Single substitutions in a minibinder against an actinomycete phytanoyl-CoA dioxygenase

The starting design was a 65-residue minibinder, modelled with its second strand along a strand of phytanoyl-CoA dioxygenase from Actinomycetes and its helix across the neighbouring surface. All structures and binding effects described here were computed, and none was measured.

Target: MTAAALARPVRAMLGRDVCVENSFLIIKWPGAEFVVPPHQDGIDDRIELDPARAVSCWVAISDADATSGCLEVVVGSHARYLPFEPESVAGQPGRGRGLTIAHEYVTRMVFDPVPLTAGQAVLFDVRLVHRSHSNTGPMPRIGLNIRYTTPDGFRRGTPTGRSGWMPLALP

Starting design: MIKRGVAHVTTPRAKFDVPIFLNPDGRTPEEVRRTLDEASRGYTEVYLAQVPDAEIEFHFDDVEQ

The two are predicted to dock like this:
Amino acid sequence: MTAAALARPVRAMLGRDVCVENSFLIIKWPGAEFVVPPHQDGIDDRIELDPARAVSCWVAISDADATSGCLEVVVGSHARYLPFEPESVAGQPGRGRGLTIAHEYVTRMVFDPVPLTAGQAVLFDVRLVHRSHSNTGPMPRIGLNIRYTTPDGFRRGTPTGRSGWMPLALP
Amino acid sequence: MIKRGVAHVTTPRAKFDVPIFLNPDGRTPEEVRRTLDEASRGYTEVYLAQVPDAEIEFHFDDVEQ
Repeated sequence: MTAAALARPVRAMLGRDVCVENSFLIIKWPGAEFVVPPHQDGIDDRIELDPARAVSCWVAISDADATSGCLEVVVGSHARYLPFEPESVAGQPGRGRGLTIAHEYVTRMVFDPVPLTAGQAVLFDVRLVHRSHSNTGPMPRIGLNIRYTTPDGFRRGTPTGRSGWMPLALP
Repeated sequence: MIKRGVAHVTTPRAKFDVPIFLNPDGRTPEEVRRTLDEASRGYTEVYLAQVPDAEIEFHFDDVEQ
């Protein structure tokens, strides 16, 4: 799936009046500790997105497989938002105040890898539980997350960061 | 430590900053530069396909302490 291929399914799900709510690029180097804990993109301590008005995308800028820290998902976990808590520094390579799904829920989960080759992307419900491990493969892994919403896609929180919202002119 | 970066995305209608998270621990400067060039190119392609009038400028901080 190419970048041009994203416009059509995003428009089909959300219409043409779409914004980027958040986006970030993550580079995982071979042998470097870099873990993204289990989470749902549509909820944190500041926001909650309406799953009917938002969709997450993950783009493989470089090849991503189970050894290089590809996405791992819990199939069928998109039915509801789950409780979350601060990351434990004892059990995970930390970045301070990151959030993770509450431990008692994670212990019941089965994570399946979603390997992608460079240029491929996956669109998923903002409630889908996912994570990624450190890269233990030989090559850097470059991933791009994009979260799309409609302007009215917030259940909680505010689009007051409107200067940080990027309206898209989807074809 | 984690080396930080940002992509500044500017269109006629908006300005948007995209944080870039990386941890270059133990990498040579050439490895880092090559990988950042690949990442920047890929990011630019994805965003220009959706926002063709965007201008994108990458900035990477040196996090040596």

Binder P19 and F21 formed backbone hydrogen bonds with the target strand at L25 and I27. Binder L22, R27, V32 and T35 gathered around target W29, while the helix continued over target I142 and L144 towards Y148. Each variant carried one substitution in the binder and was compared with its parent, the best design up to that point.

K15L replaced a strand lysine that only grazed target S163 and G164. The predicted effect was neutral, and lysine stayed. The leucine found no lasting partner, suggesting that this side chain contributed little to the interface.

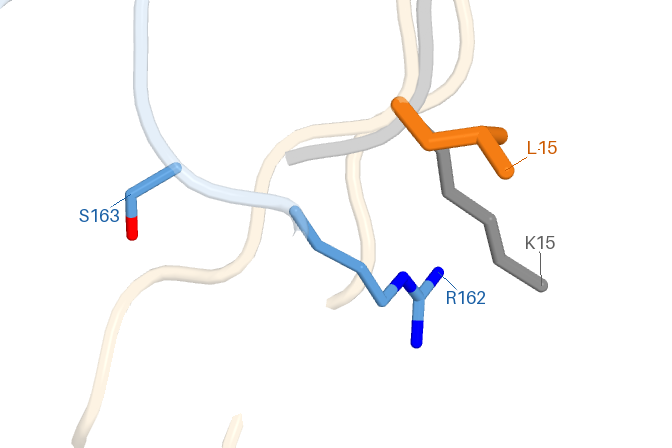
K15L near target R162 and S163, with the old side chain in gray, the new in orange and target residues in blue. Each close-up shows one of several predicted models, with close polar atoms joined by dashes; some don't hold up in repeat predictions, and the text doesn't count them.

F16L changed the next residue, whose ring lay against target V20, N22, G164 and M166. The result was a predicted gain, and this variant became the parent. Leucine kept these partners except N22 and added target S163, which also formed a backbone hydrogen bond with binder D17. Binder M1 reached target F34. A smaller hydrophobic side chain may have let the backbones settle closer together.

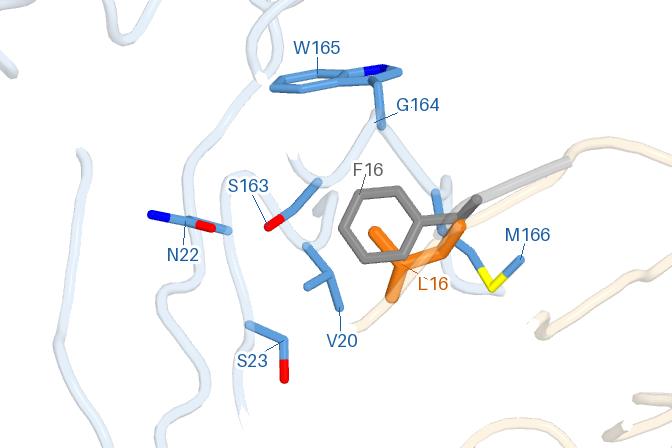
F16L among target V20, N22, S163, G164 and M166.

In P24I, isoleucine replaced a loop proline in marginal contact with target A32. The calculation disfavored it. Isoleucine made no stable contact, and binder M1 and A49 lost target F34 and A4, respectively. Proline restricts the backbone and may have held the loop in a useful shape.

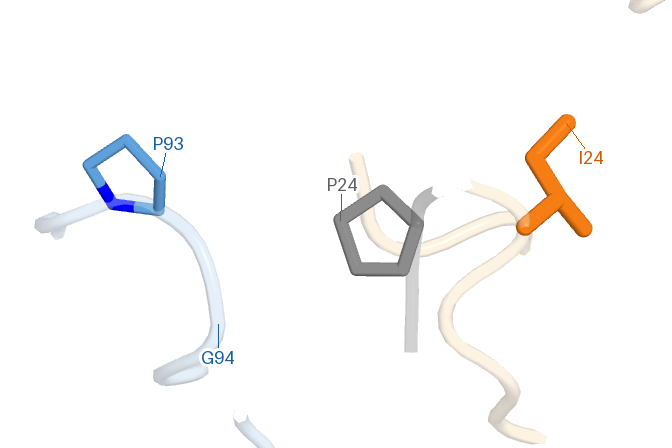
P24I with target P93 and G94.

M1D altered the binder's first residue, which rested on target I26, F34 and G96 and shared a backbone hydrogen bond with R95. The substitution was expected to hurt. Aspartate held none of these contacts, and the losses extended to the bond between binder D17 and target S163. A short, charged side chain probably could not anchor the terminus on this nonpolar patch.

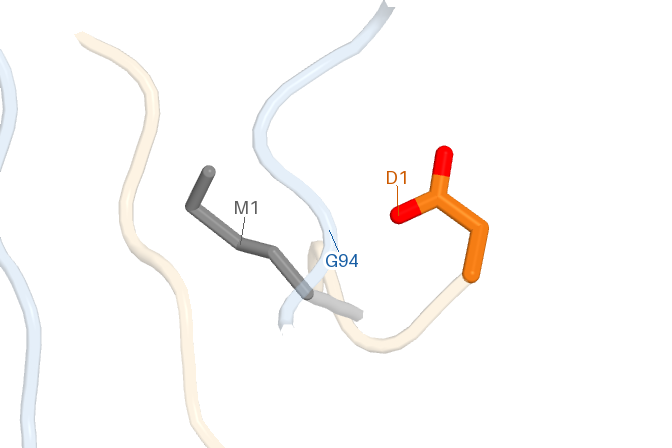
M1D near target G94, with the parent superimposed on the variant's pose.

V32W enlarged a helix residue that touched target W29. The model rated it about level with the parent, so valine remained. Tryptophan also met W29, but binder L22 lost that residue and binder F21 lost target I26. The added bulk seemed to rearrange the packing without improving it.

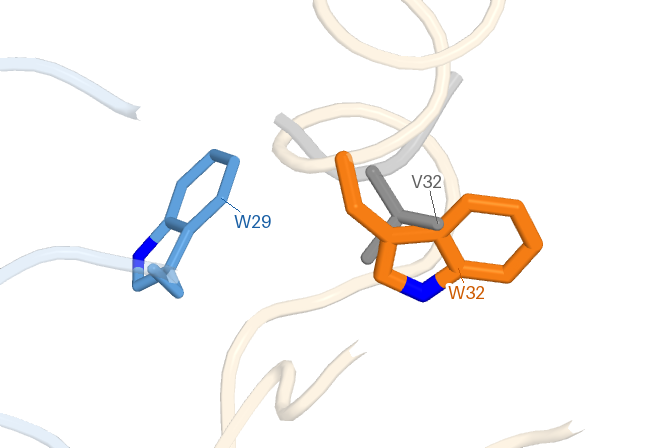
V32W beside target W29.

N23M replaced a strand asparagine that contacted target K28, W29 and F34 and hydrogen-bonded to the backbone of W29 and A32. The predicted effect was negative. Methionine retained only F34, and new contacts at binder Q50 and V51 came with losses elsewhere. Its side chain cannot donate hydrogen bonds as an amide does, which probably mattered here.

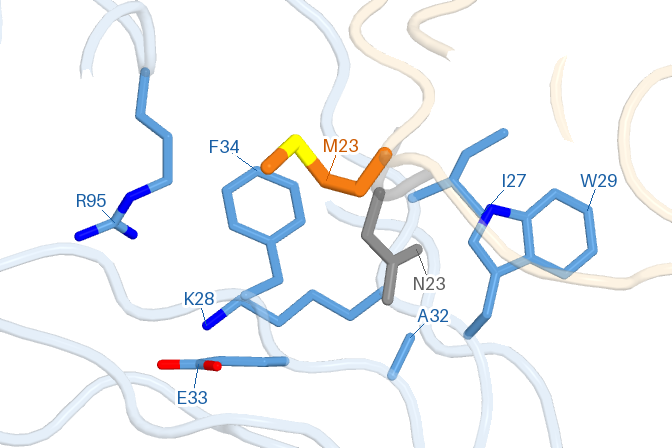
N23M among target K28, W29, A32 and F34.

N23D exchanged the same asparagine, with its bonds to target W29 and A32, for a charged residue of similar shape. This was also a predicted loss. Only the hydrogen bond from its own backbone to W29 survived. Together, the two variants suggested that the site needed a side-chain donor, which neither replacement supplied.

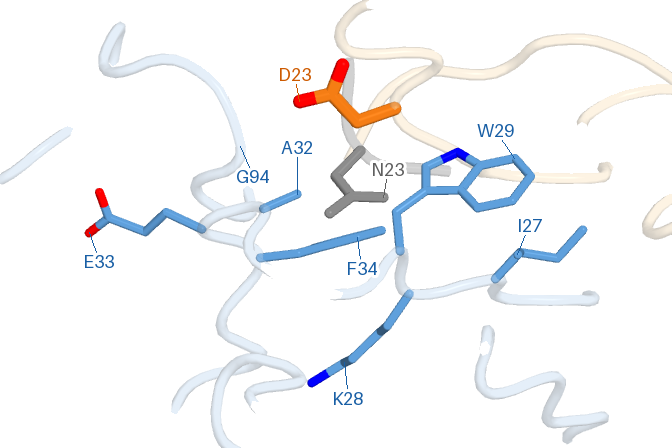
N23D among target W29, A32, E33 and F34.

I20R put arginine in place of a strand isoleucine that leaned on target L25. By the model, the variant was far less likely to bind. It could not be placed reliably on the target, so no new contacts could be assigned. A long, charged side chain probably disrupted the hydrophobic packing in the middle of the paired strands.

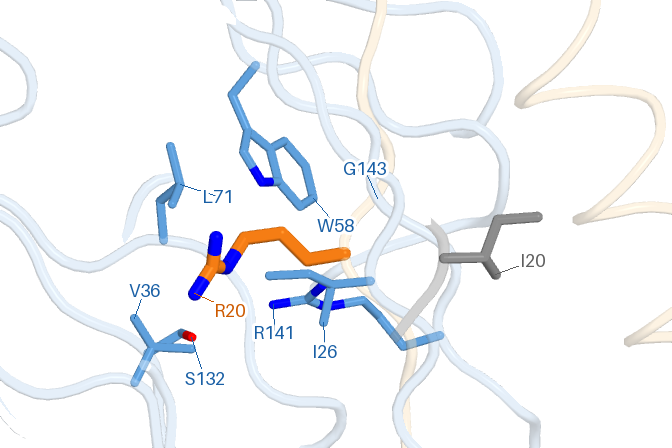
I20R superimposed on the parent's pose, with target I26, V36, W58 and R141.

F21M removed a ring that touched target F24, I26 and F34, at a position whose backbone paired with L25 and I27. Predicted binding was essentially unchanged, and phenylalanine was kept. Methionine preserved the pairing and met target F24 and G94, although some contacts elsewhere lapsed. The backbone bonds may have mattered more than aromatic character.

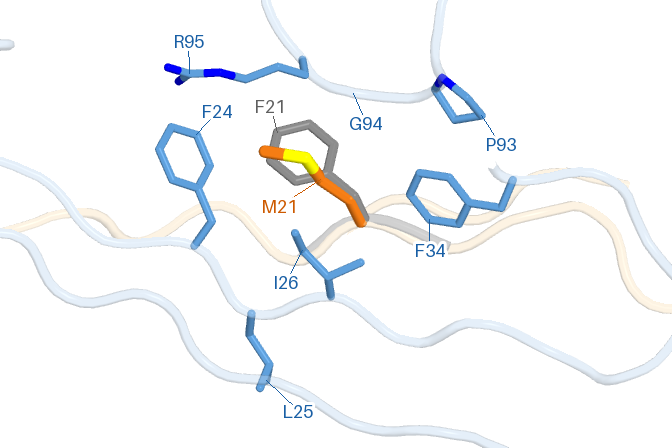
F21M with target F24, L25, I26, F34 and G94.

R27Q changed a loop arginine that lay against target W29 and hydrogen-bonded to the backbone of P30. It gave a large predicted gain and was carried forward. Glutamine made the same interactions, while binder I2 took over from binder M1 on target F34. Removing the charge or shortening a flexible side chain may have helped, but the contacts did not explain so large an effect.

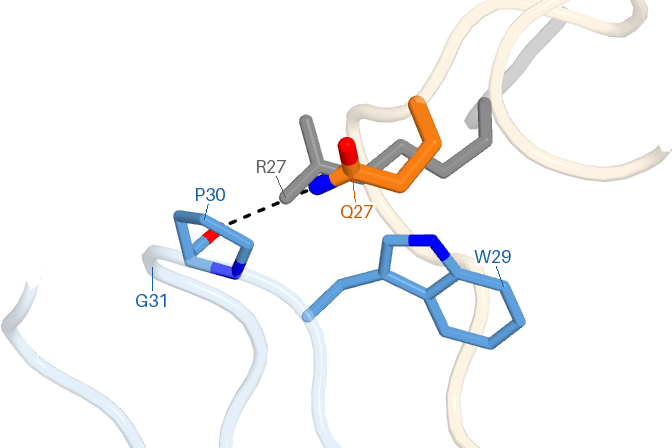
R27Q beside target W29, P30 and G31.

A49F introduced a ring at a helix alanine that just brushed target A4. The variant was disfavored by the calculation. Phenylalanine engaged A4 more fully, but binder Y47 lost its hydrogen bond to target S23 and its contact with L144, and binder I2 left target F34. The ring may have shifted the helix on the surface.

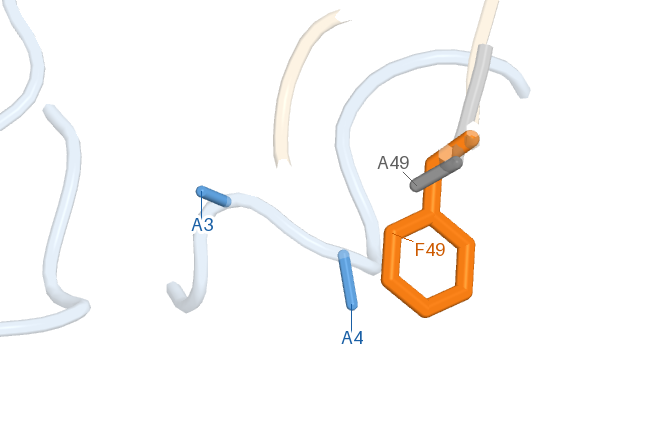
A49F beside target A3 and A4.

A39I replaced another helix alanine, this one facing target I142. A large predicted loss followed. Isoleucine reached target L25 and I27 as well as I142, while binder Y47 lost target L144. The space probably suited a methyl group, so the additional contacts may have reflected crowding.

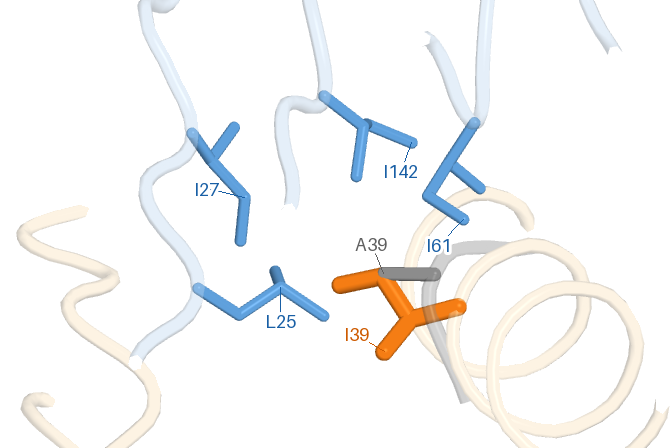
A39I among target L25, I27, I61 and I142.

E64L changed a glutamate near the binder's C-terminus that had no persistent contact with the target. The calculation favored it, and it joined the parent. Leucine did not engage the target either, although binder I20 gained target I27 and binder Q50 gained target L168. The benefit was presumably indirect, and its cause remained unclear.

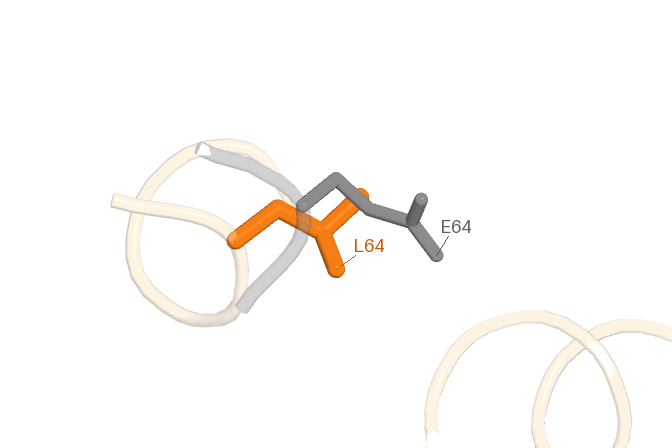
E64L, with no target residue near enough to be drawn.

Y43F removed the hydroxyl from a helix tyrosine lying on target L25 and L144. The predicted effect was positive, and the substitution was retained. Phenylalanine touched only L144, and the contacts gained with E64L disappeared. The contacts therefore did not account for the result, though burying a hydroxyl among leucines may have been costly.

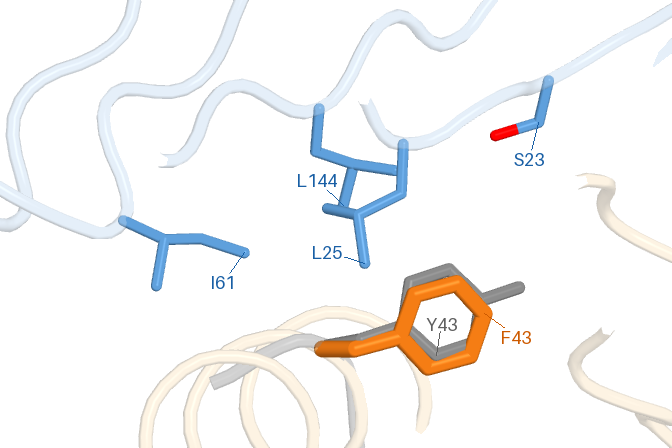
Y43F among target S23, L25, I61 and L144.

L22V shortened a strand residue in contact with target I27 and W29. It was expected neither to help nor to hurt, and leucine stayed. Valine kept both partners, while binder T35 gained target I27 and binder A39 and F43 gained target L25. Either aliphatic side chain appeared adequate.

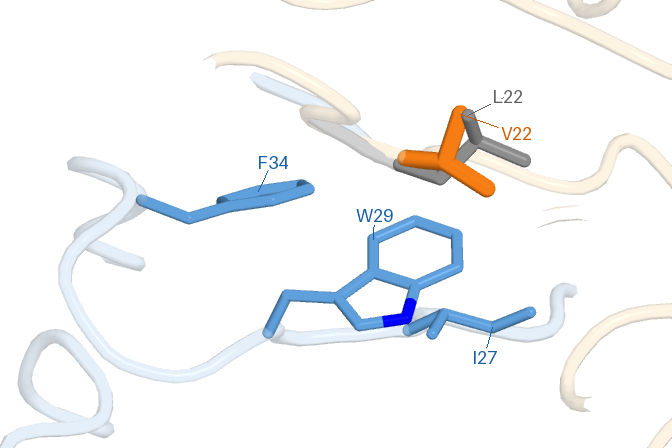
L22V with target I27, W29 and F34.

E45Y replaced a helix glutamate that scarcely reached target M1. The calculation showed no clear preference, leaving the parent unchanged. Tyrosine met target A4, and binder E31 gained target W29, but these apparently peripheral contacts seemed to add little.

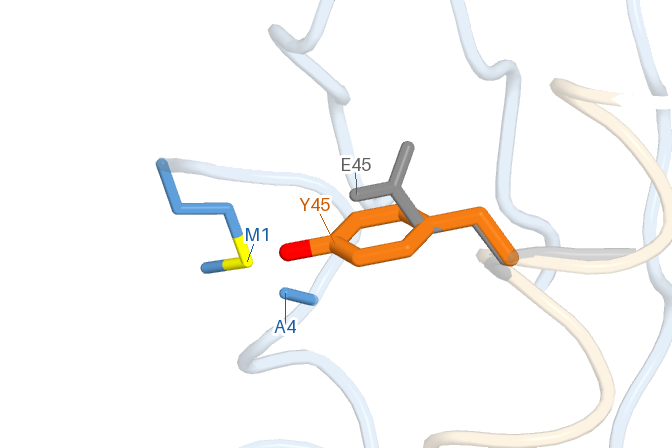
E45Y near target M1 and A4.

Q50M changed a helix glutamine that touched and hydrogen-bonded to target Y148 and shared a backbone bond with A169. Predicted binding was about the same, so glutamine remained. Methionine kept the backbone bond and nestled against target I146, Y148 and L168. Hydrophobic contact plausibly offset the lost side-chain hydrogen bond.

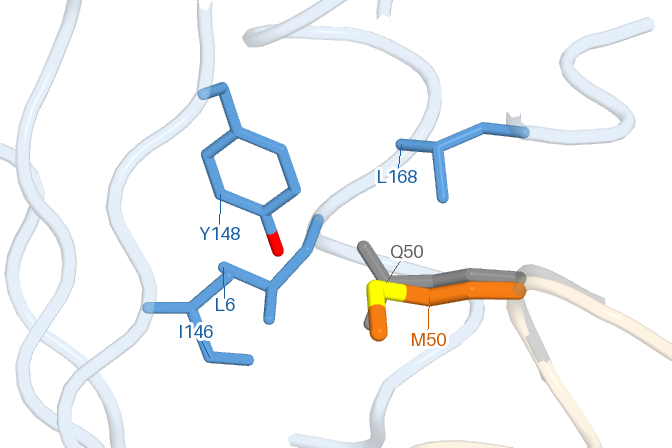
Q50M among target L6, I146, Y148 and L168.

The best design combined F16L, R27Q, Y43F and E64L. Its interface was modelled with confidence, and it was predicted to be far more likely to bind than the starting design.

Final design: MIKRGVAHVTTPRAKLDVPIFLNPDGQTPEEVRRTLDEASRGFTEVYLAQVPDAEIEFHFDDVLQ

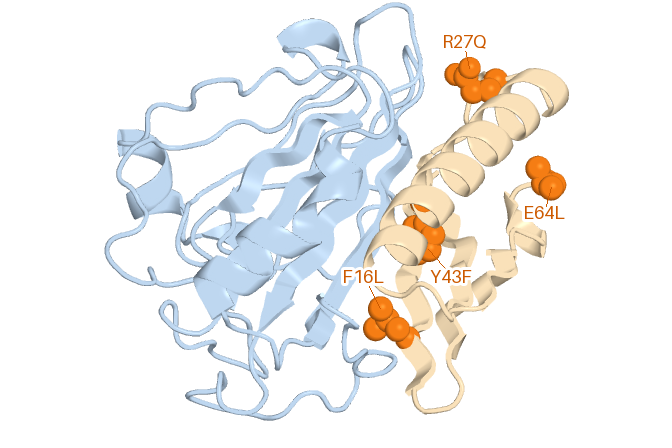
The final complex, with the target in pale blue, the binder in pale orange and the side chains changed by F16L, R27Q, Y43F and E64L as orange spheres.

Overall, the predictions favored a binder strand paired with target L25 and I27 and carrying hydrophobic side chains: leucine at 16 against target V20 and M166, isoleucine at 20, phenylalanine or methionine at 21, and leucine or valine at 22. Beside the target loop from W29 to E33, they favored neutral amides able to donate hydrogen bonds to the backbone, namely asparagine at binder position 23 and glutamine at 27. The binder helix fared best with a small residue at 39 over target I142 and phenylalanine at 43 over target L144, while position 50 accepted glutamine or methionine against target Y148. Leucine at binder position 64 was favored without a direct contact. The changes to avoid, by the model, were charged residues at binder positions 1 and 20, loss of the amide at 23 or the proline at 24, and added bulk at 39 or 49, even where the larger side chain touched more of the target.